Antibody Fv design against a DUF6943 family protein

The target is a DUF6943 family protein from Flammeovirgaceae, possibly a single domain of it: MYLIQSYSVNSSLQADFYIQSKGVNAGKPMREPSANCFIVLTDRSQLLPDYFYYMVLAAFNTGIFRKYLSGSVIPFLTQKDFSKALLEYYKRGG

The starting Fv, with its heavy (H:) and light (L:) chains each numbered sequentially and target residues left unprefixed: VH: QVQLVQSGAEVKKPGSSVKVSCKAFGGTNYDLDFSWVRQAPGQGLEWMGRIDPDDGTTNYAQKFQGRVTLIADKSTNTAYMELSSLRSEDTAVYYCAGNNDSPGTFLFEIWGQGTMVTVSS VL: DIQMTQSPSSLSASVGDRVTITCRASQGISRFLAWYQQKPEKAPKSLIYATYYLQSGVPSRFSGSGSGTDFTLTISSLQPEDFATYYCQQFRSKPATFGGGTKVEIK

A model of the two together, with the target as the first chain:
């Protein structure tokens, strides 16, 4: 299990990691937040943060998230489309 | 910001059905599931079910299985909750709720204003 | 289903008081707990998600703590606008379940 929420610059609390939410690089995992990102919180009893980070990075490097981008002026990635892209990546075996 | 607006209050007789609508407004894109939560007068909150408007997938609380039907119309960003075989204990405020960032989770960031349904003879 | 037990069911406090509300899950829910505020005749309002994270626009006097099964909402200095009923809710497992609520009354 994992939770994705929009990043708030007013929060002093660290998330497990961050995912870029807008632009052609939406879906890129990051160790530090940026202006347009999601926070990621994992259920560490079921999903280790570093394992998930590198799984998302591997998926991102295949370009799979580009297929799922929405919007015409500034592309963006929704949580549903992020999850669909990860499932497709997993089904292909990487 | 996405807002949820619900249909008006209803008065129903026992044994009848009610259909409550919930429409999403105010956003540029909508990526939310619609959950329904009810609250009887003076009581707490009770989750009833949810629907994914993209593919029509539903989940119902066991208590309501067989009596509740959820429908979504993606083209109008509107969800509907129908509750059948109404009883007096179904008198409650019915809320729709969701999360436009994490639609698959049951974290409710956005709530409709509520719809009072009164079931009386 | 995961049962959520809130305590106390009600409390009275003065403006400026520190108020603590507890919530206990019948099994482990990690940090996947939310807090809601509901004022009379109004819909619930999201305050805190994932135990610790304040929703946008929520005053910093609200904070959350806990993990696993035991969780706490704290209001560090109660204000008149904090008169409300507060609900916890787990979102780790289906179905979503709420605590019974805590009514906070201002003296």
């Amino acid at each position: 299990m994992y939770l994705i929420q929009s990043y708030s610059v007013n929060s002093s609390l660290q998330a497990d990691f961050y995912i870029q939410s807008k632009g052609v690089n939406a879906g890129k995992p990051m160790r530090e937040p940026s202006a347009n990102c999601f926070i990621v919180l994992t259920d560490r009893s079921q999903l280790l943060p570093d394992y998930f980070y590198y799984m998302v990075l591997a998926a991102f490097n295949t370009g799979i998230f580009r297929k799922y981008l929405s919007g015409s002026v500034i592309p963006f990635l929704t949580q549903k489309d992020f999850s669909k892209a990860l499932l497709e990546y997993y089904k292909r075996g990487g | 910001q996405v807002q949820l607006v619900q249909s008006g209050a209803e008065v129903k007789k026992p044994g009848s059905s009610v259909k409550v609508s919930c429409k999403a407004f105010g956003g540029t894109n909508y990526d939310l599931d619609f959950s329904w939560v009810r609250q009887a007068p003076g009581q707490g909150l009770e989750w009833m079910g949810r629907i994914d408007p993209d593919d029509g997938t539903t989940n119902y609380a066991q208590k309501f299985q067989g009596r509740v039907t959820l429908i979504a119309d993606k083209s109008t960003n509107t969800a509907y909750m129908e509750l059948s075989s109404l009883r007096s204990e179904d008198t409650a405020v019915y809320y729709c709720a969701g999360n436009n960032d994490s639609p698959g989770t049951f974290l409710f960031e956005i709530w409709g204003q509520g719809t009072m349904v009164t079931v009386s003879s | 289903d995961i049962q959520m037990t809130q305590s106390p069911s009600s409390l009275s406090a003065s403006v400026g008081d520190r108020v603590t509300i507890t919530c206990r899950a019948s099994q482990g829910i990690s940090r996947f707990l939310a807090w809601y505020q509901q004022k009379p005749e109004k819909a619930p309002k999201s305050l805190i998600y994932a135990t610790y994270y304040l929703q946008s626009g929520v005053p910093s006097r609200f904070s959350g703590s806990g993990s696993g099964t035991d969780f706490t909402l704290t209001i560090s200095s109660l204000q008149p606008e904090d008169f409300a009923t507060y609900y916890c809710q787990q979102f780790r497992s289906k179905p979503a379940t709420f605590g019974g609520g805590t009514k906070v009354e201002i003296k």

Every structure and every change in binding here is computed, not measured.

Round 1 puts serine in place of H:Leu107 and valine in place of L:Phe91. One would expect this variant to bind more weakly than the starting design. Both original residues rest against the target's Leu3, and H:Leu107, in CDR-H3, also meets Gln5. The variant cannot be placed with confidence, but smaller side chains probably leave Leu3 poorly covered.

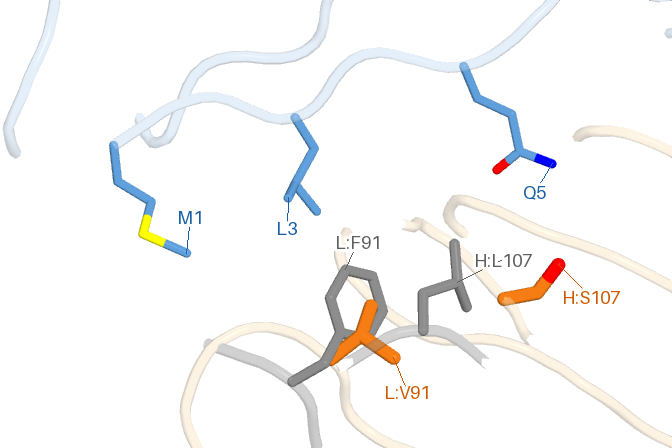
H:Leu107 to serine and L:Phe91 to valine near target Met1, Leu3 and Gln5, with old side chains gray, new ones orange and target residues blue. Here and below, any dashes link polar atoms that lie close in one sampled model; the text counts only contacts that most of the models share.

Round 2 tries arginine in place of H:Asp33 and valine in place of L:Phe32. In prediction, it performs far worse than the running best, still the starting design. H:Asp33 joins H:Asp31, H:Asp52 and H:Asp54 in salt-bridging the target's Lys80, while L:Phe32 lies against Met1, Thr42 and Asp43. No reliable pose emerges; charge repulsion at Lys80 and loss of the ring are both plausible causes.

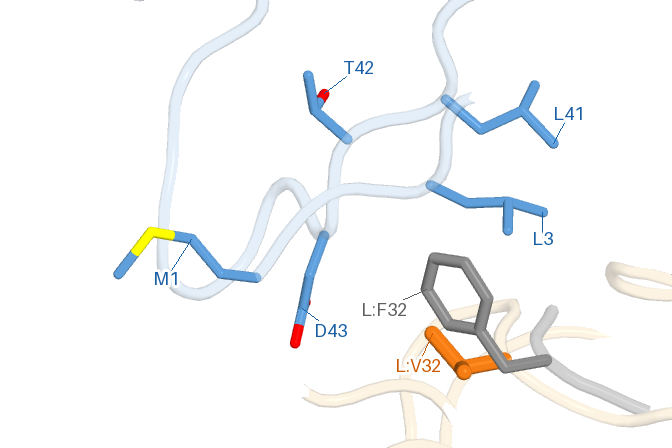
L:Phe32 to valine beside target Met1, Thr42 and Asp43.

Round 3 installs asparagine in place of H:Asp31 and glutamate in place of L:Arg31. The result is predicted to be an inferior binder. H:Asp31 hydrogen-bonds to Thr78 and pairs with Lys80, whereas asparagine only leans on Thr78. L:Arg31 pairs with Asp16, touches Leu41 and bonds to the Thr42 backbone; glutamate, presumably repelled by Asp16, holds none of these. A new bond from L:Ser30 to Asp43 does not appear to compensate.

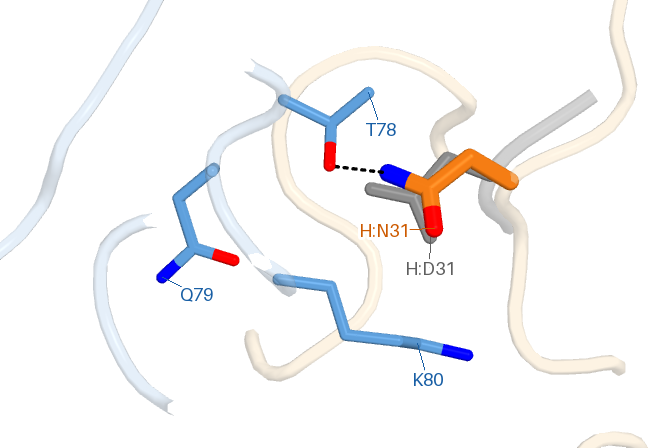
H:Asp31 to asparagine beside target Thr78, Gln79 and Lys80.

Round 4 has leucine in place of H:Pro53 and asparagine in place of L:Tyr49. The complex is expected to form less readily. H:Pro53 only grazes Lys80, and leucine makes no lasting contact. The framework residue L:Tyr49 spreads over Leu3, Gln5 and Ile39 on the target's strands, but asparagine merely brushes Gln5, and H:Asn99 loses its bond to that glutamine. This partly hydrophobic surface seems to suit a broad ring.

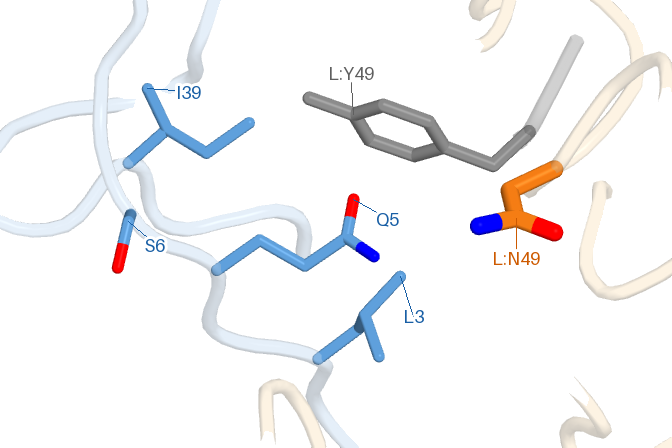
L:Tyr49 to asparagine near target Leu3, Gln5 and Ile39.

Round 5 puts arginine in place of H:Asp31 and leucine in place of L:Ser30. In the model, it appears to underperform the running best. Arginine trades the Lys80 salt bridge and Thr78 hydrogen bond for a salt bridge with Asp81, and H:Asn29 leaves Phe76. Leucine presses on Asp43, which serine hardly reached. A positive charge beside Lys80, or a nonpolar group against an acid, may offset the new contacts.

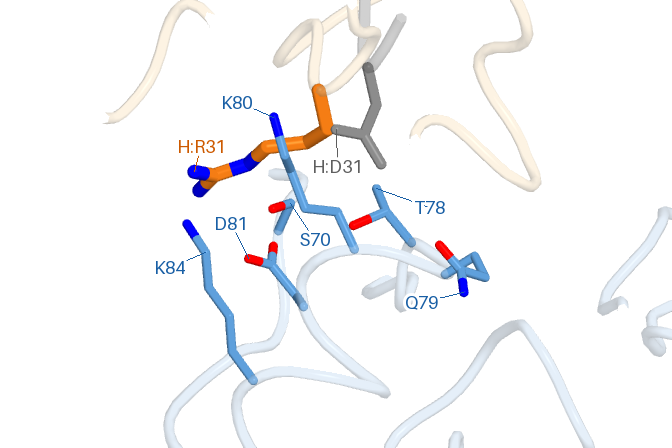
H:Asp31 to arginine among target Thr78, Lys80, Asp81 and Lys84.

Round 6 tries methionine in place of H:Asp31 and tyrosine in place of H:Asp101. One would expect this variant to bind about as tightly as the running best. Methionine keeps only packing against Lys80. Tyrosine gives up the aspartate's hydrogen bonds to Ser6, but covers Leu3 and Gln5 and bonds to Gln5. The added packing may balance the lost polar contacts.

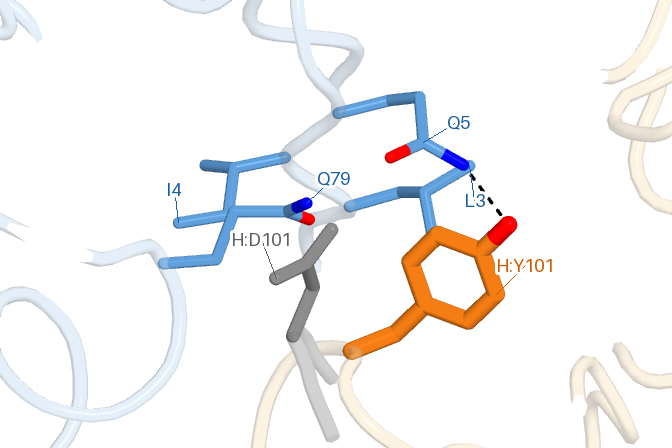
H:Asp101 to tyrosine near target Leu3, Ile4 and Gln5, with the old binder laid onto the new pose.

Round 7 installs leucine in place of H:Asn29 and glutamate in place of L:Phe32. Its computed performance is far worse than the running best. H:Asn29 normally touches Phe76, and the variant's position is too uncertain to read new contacts. Glutamate would put an acid beside Asp43. As in round 2, a large drop accompanies loss of the L:Phe32 ring, though neither round isolates it.

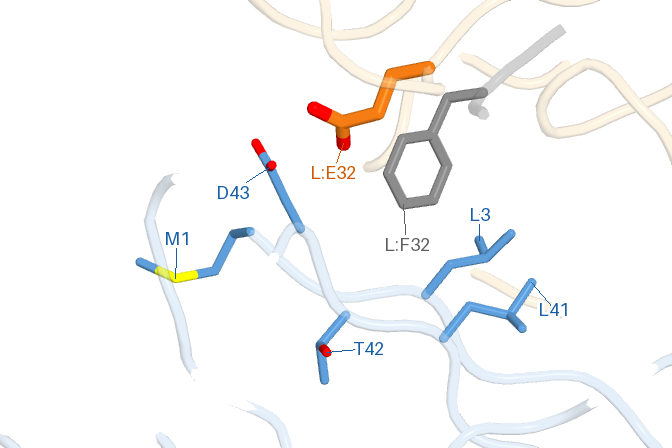
L:Phe32 to glutamate beside target Met1, Thr42 and Asp43.

Round 8 has tyrosine in place of H:Asn29 and serine in place of H:Glu109. This is predicted to prove a superior binder, and becomes the running best. In CDR-H1, tyrosine reaches both Phe76 and Thr78, while H:Asp31 shifts its hydrogen bond from Thr78 to the Gln79 backbone. Serine drops the glutamate's bond to Gln5. Wider aromatic packing is an appealing explanation, but either replacement could contribute.

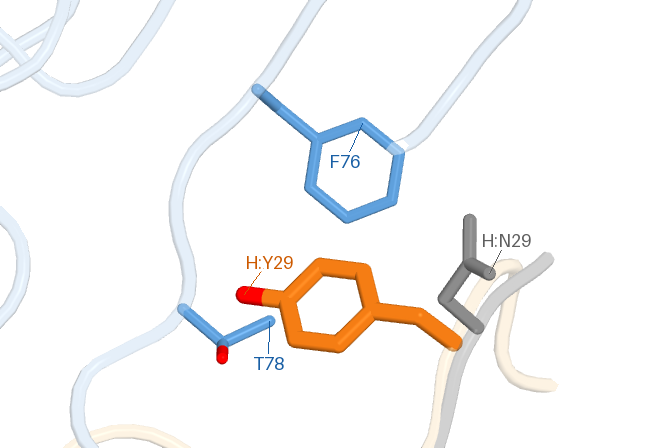
H:Asn29 to tyrosine beside target Phe76 and Thr78.

Round 9 puts tyrosine in place of H:Asn100 and proline in place of H:Thr105. The modelled complex forms less readily. Neither residue at H:100 holds the target, and proline touches Leu3 just as threonine does. Elsewhere, H:Asp31 loses its bonds to the Gln79 and Lys80 backbone, and H:Asp101 stops packing on Gln5, suggesting an indirect effect through loop shape.

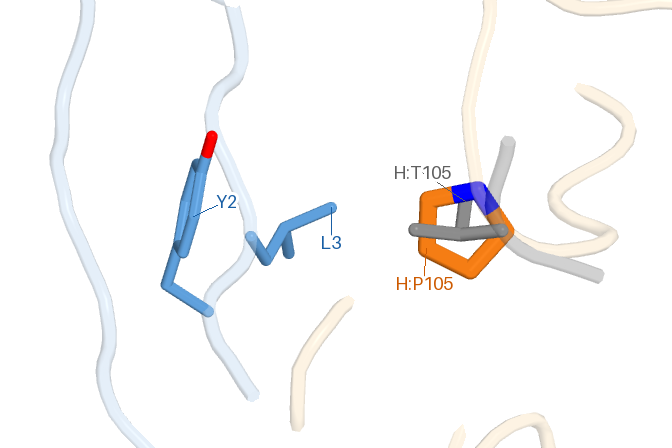
H:Thr105 to proline near target Tyr2 and Leu3.

Round 10 tries proline in place of H:Asp52 and alanine in place of H:Ser102. It is predicted to fall far short of the running best, and yields no trustworthy pose. Proline removes an acid paired with Lys80 and may distort CDR-H2. Alanine lacks the hydroxyl with which serine bonds to the Ile4 backbone. Either loss could matter.

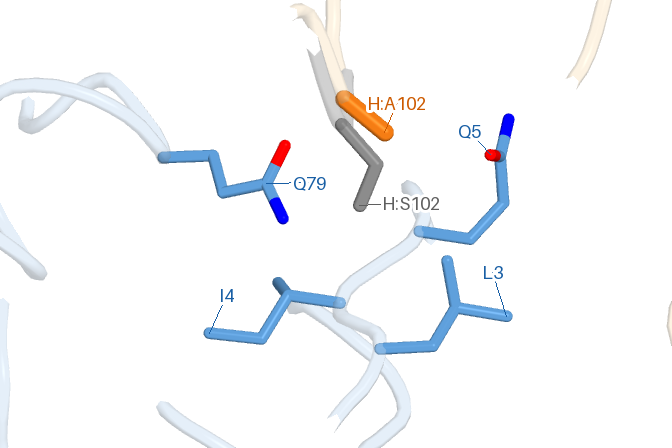
H:Ser102 to alanine near target Leu3, Ile4 and Gln5.

Round 11 installs tyrosine in place of both H:Leu107 and L:Arg92. One would expect binding about as tight as the running best's, and neither is kept. H:Tyr107 exchanges packing on Leu3 and Gln5 for a hydrogen bond to Gln5. In CDR-L3, L:Tyr92 replaces the Asp43 salt bridge with hydrogen bonds to Asp43 and Gln46. H:Asp101 gains backbone bonds while H:Tyr29 slips off Phe76, so gains and losses may cancel.

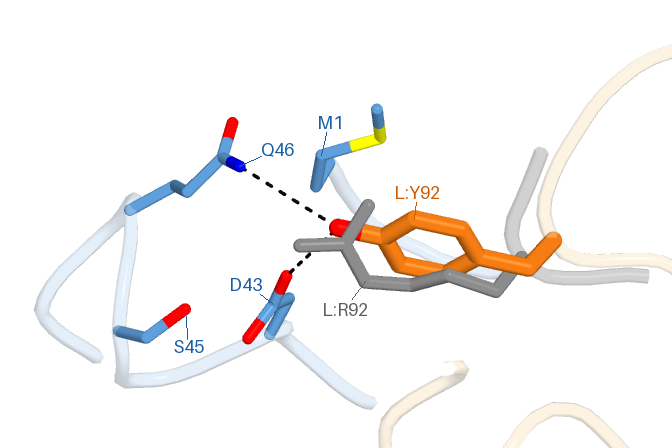
L:Arg92 to tyrosine near target Met1, Asp43 and Gln46.

Round 12 has asparagine in place of H:Pro103, proline in place of H:Thr105 and tyrosine in place of L:Arg92. The variant performs better in prediction, and all three are carried forward. H:Pro103 simply rests on Gln79 and Lys80. Asparagine nestles against Leu3, Ile4 and Gln79, pairs backbone to backbone with Ile4, and also bonds to that backbone and to Ser83. Unlike proline, it can donate hydrogen bonds, which probably suits this strand edge.

H:Pro105 lets go of Leu3, while L:Tyr92 touches Met1 and bonds to Asp43 and Gln46. These two appeared earlier without a gain, which points toward H:Asn103 but does not isolate it. H:Asp54 now also pairs with Lys84, and H:Asp31 sits close to the like-charged Asp81.

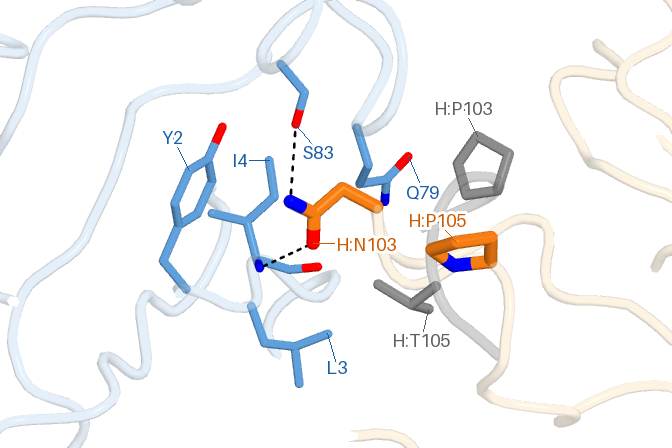
H:Pro103 to asparagine and H:Thr105 to proline near target Leu3, Ile4, Gln79 and Ser83, with the old binder laid onto the new pose.

Round 13 puts isoleucine in place of H:Tyr30 and asparagine in place of H:Asp31. The predicted result is a superior binder, and the new running best. Neither residue at H:30 engages the target. Asparagine keeps the Thr78 bond and Lys80 packing, and turns the likely repulsion from Asp81 into a hydrogen bond. H:Tyr29 also reaches Ser70, and H:Asp52 pairs with Lys84. Context may explain the contrast with round 3, where the aspartate still had a Lys80 salt bridge to lose and L:Arg31 changed too.

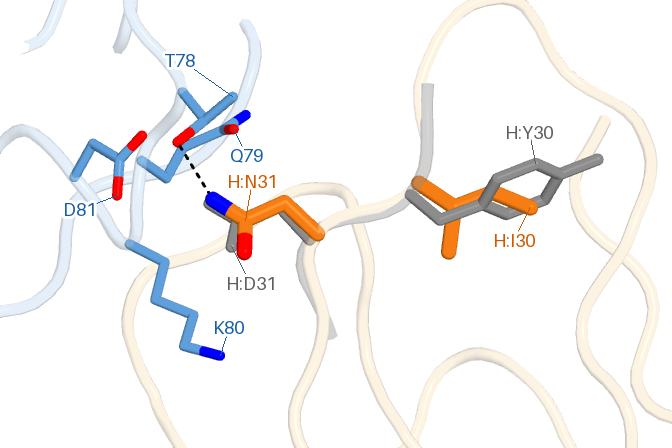
H:Asp31 to asparagine and H:Tyr30 to isoleucine near target Thr78, Lys80 and Asp81.

Round 14 tries tyrosine in place of H:Asn100, asparagine in place of H:Asp101 and proline in place of L:Ala96. The complex should form less readily, by prediction. H:100 still just grazes Gln79, H:101 keeps its backbone bonds to Gln5, Ser6 and Gln79, and L:96 stays off the target. The contacts do not explain the decline.

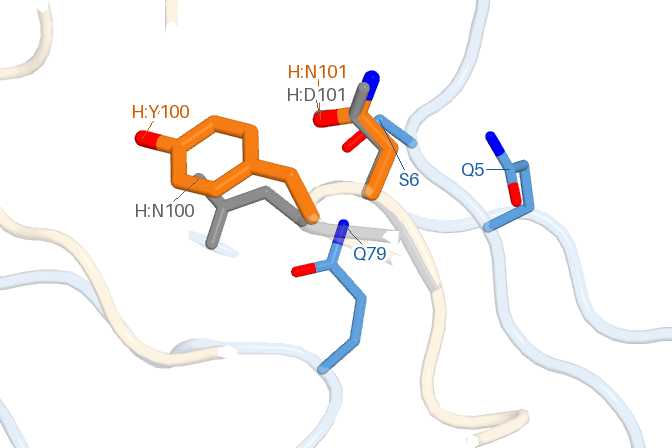
H:Asp101 to asparagine and H:Asn100 to tyrosine near target Gln5, Ser6 and Gln79.

Round 15 installs asparagine in place of H:Asp101 and tyrosine in place of H:Leu107. The modelled binder underperforms the running best by a wide margin. H:101 loses its backbone bonds and only skims Leu3, Ile4 and Ser83. H:Tyr107 bonds to Gln5 instead of covering Leu3, which H:Asn103 also leaves. Since this tyrosine was tolerated in round 11, the combination or the altered loop may be what unseats CDR-H3.

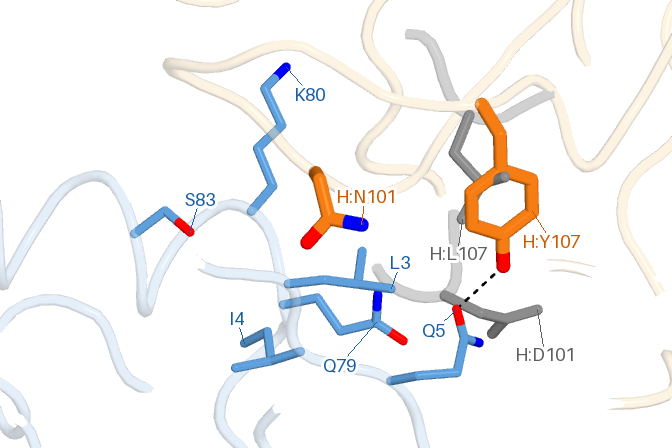
H:Asp101 to asparagine and H:Leu107 to tyrosine near target Leu3, Ile4, Gln5 and Ser83, with the old binder laid onto the new pose.

Round 16 has tyrosine in place of H:Asn100, isoleucine in place of H:Phe106 and glutamate in place of H:Ser109. One would expect weaker binding than the running best's. Tyrosine settles on Gln79, H:106 remains out of contact, and the restored glutamate scarcely reaches Gln5. H:Pro105 gains Met1 and Leu3, but H:Asp101 loses its backbone bonds, so the loop seems to trade its anchoring for less useful packing.

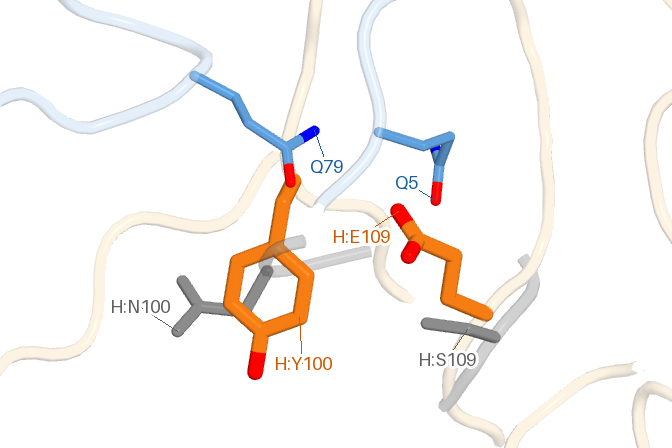
H:Asn100 to tyrosine and H:Ser109 to glutamate near target Gln5 and Gln79.

Round 17 puts tyrosine in place of H:Asn100 and asparagine in place of H:Asp101. Computed performance is worse than the running best. Tyrosine lies against Gln79, while H:Asn101 gives up the backbone bonds for glancing contacts. Round 14 also declined, so its light-chain proline is not needed for a loss.

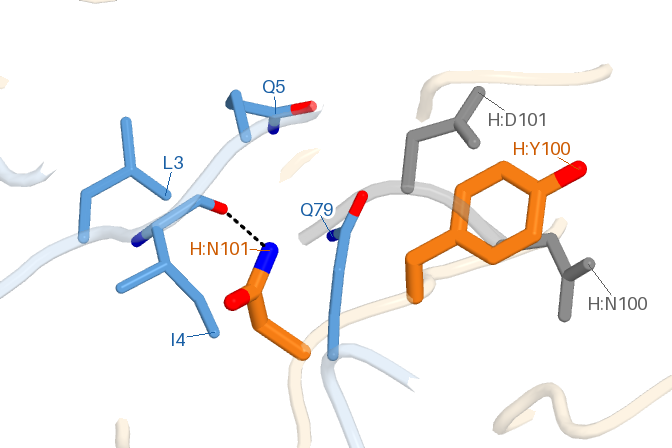
H:Asp101 to asparagine and H:Asn100 to tyrosine near target Leu3, Ile4, Gln5 and Gln79, with the old binder laid onto the new pose.

Round 18 tries asparagine in place of H:Asp101 and lysine in place of L:Tyr52. This is predicted to be an equivalent binder, and is not kept. H:Asn101 holds the backbone bonds to Ser6 and Gln79, though not Gln5, and lysine, like tyrosine, only brushes Leu13. Asparagine can thus be tolerated here, which casts suspicion on its partners in earlier rounds.

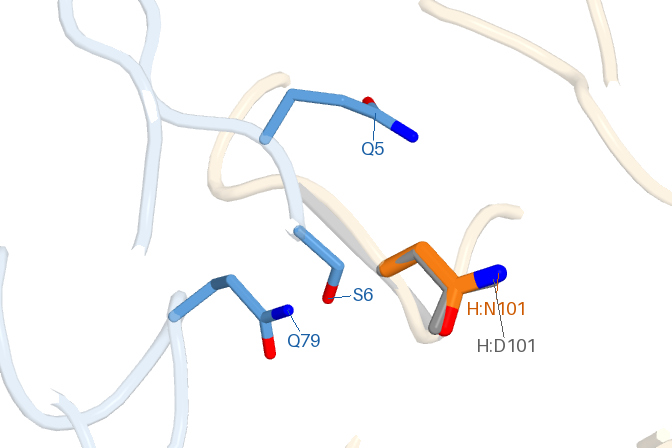
H:Asp101 to asparagine near target Gln5, Ser6 and Gln79.

The best design is that of round 13, predicted to bind far better than the start, with a confidently modelled interface. It carries H:Tyr29, H:Ile30, H:Asn31, H:Asn103, H:Pro105, H:Ser109 and L:Tyr92: VH: QVQLVQSGAEVKKPGSSVKVSCKAFGGTYINLDFSWVRQAPGQGLEWMGRIDPDDGTTNYAQKFQGRVTLIADKSTNTAYMELSSLRSEDTAVYYCAGNNDSNGPFLFSIWGQGTMVTVSS VL: DIQMTQSPSSLSASVGDRVTITCRASQGISRFLAWYQQKPEKAPKSLIYATYYLQSGVPSRFSGSGSGTDFTLTISSLQPEDFATYYCQQFYSKPATFGGGTKVEIK

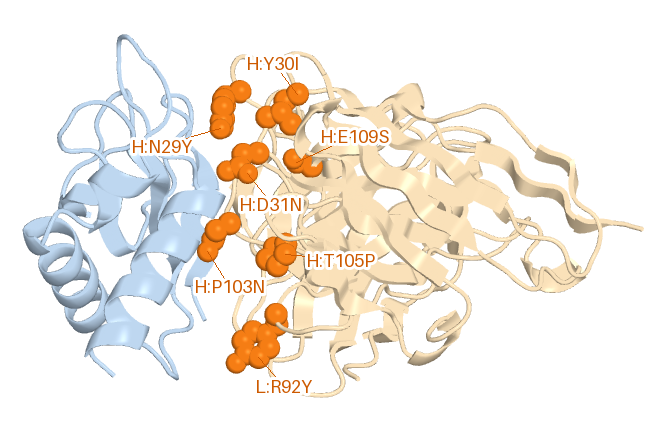
The final complex, with the target pale blue, the binder pale orange and side chains that differ from the start as orange spheres.

For this target, the predictions favor acids at H:33, H:52 and H:54 around Lys80 and Lys84, with a neutral amide at H:31 toward Thr78 and Asp81 and an aromatic at H:29 over Phe76. Along the target's first strand, they favor asparagine at H:103 bonding to Ile4 and Ser83, and a CDR-H3 shape that lets the H:101 backbone reach Gln5, Ser6 and Gln79. Leu3 is best covered by large, hydrophobic or aromatic side chains at H:107, L:49 and L:91. The favored light chain also keeps arginine at L:31 for Asp16, tyrosine at L:53 over Leu13, Ile39 and Leu41, and rings at L:32 and L:92 by Met1 and Asp43.

The predictions weigh against shrinking the side chains over Leu3, removing the L:Phe32 ring, stripping the H:Asp33 or H:Asp52 acid, reversing the charge at L:31, and tyrosine at H:100, which accompanies a decline every time. Because replacements always come in combination, each preference for a single position remains an inference.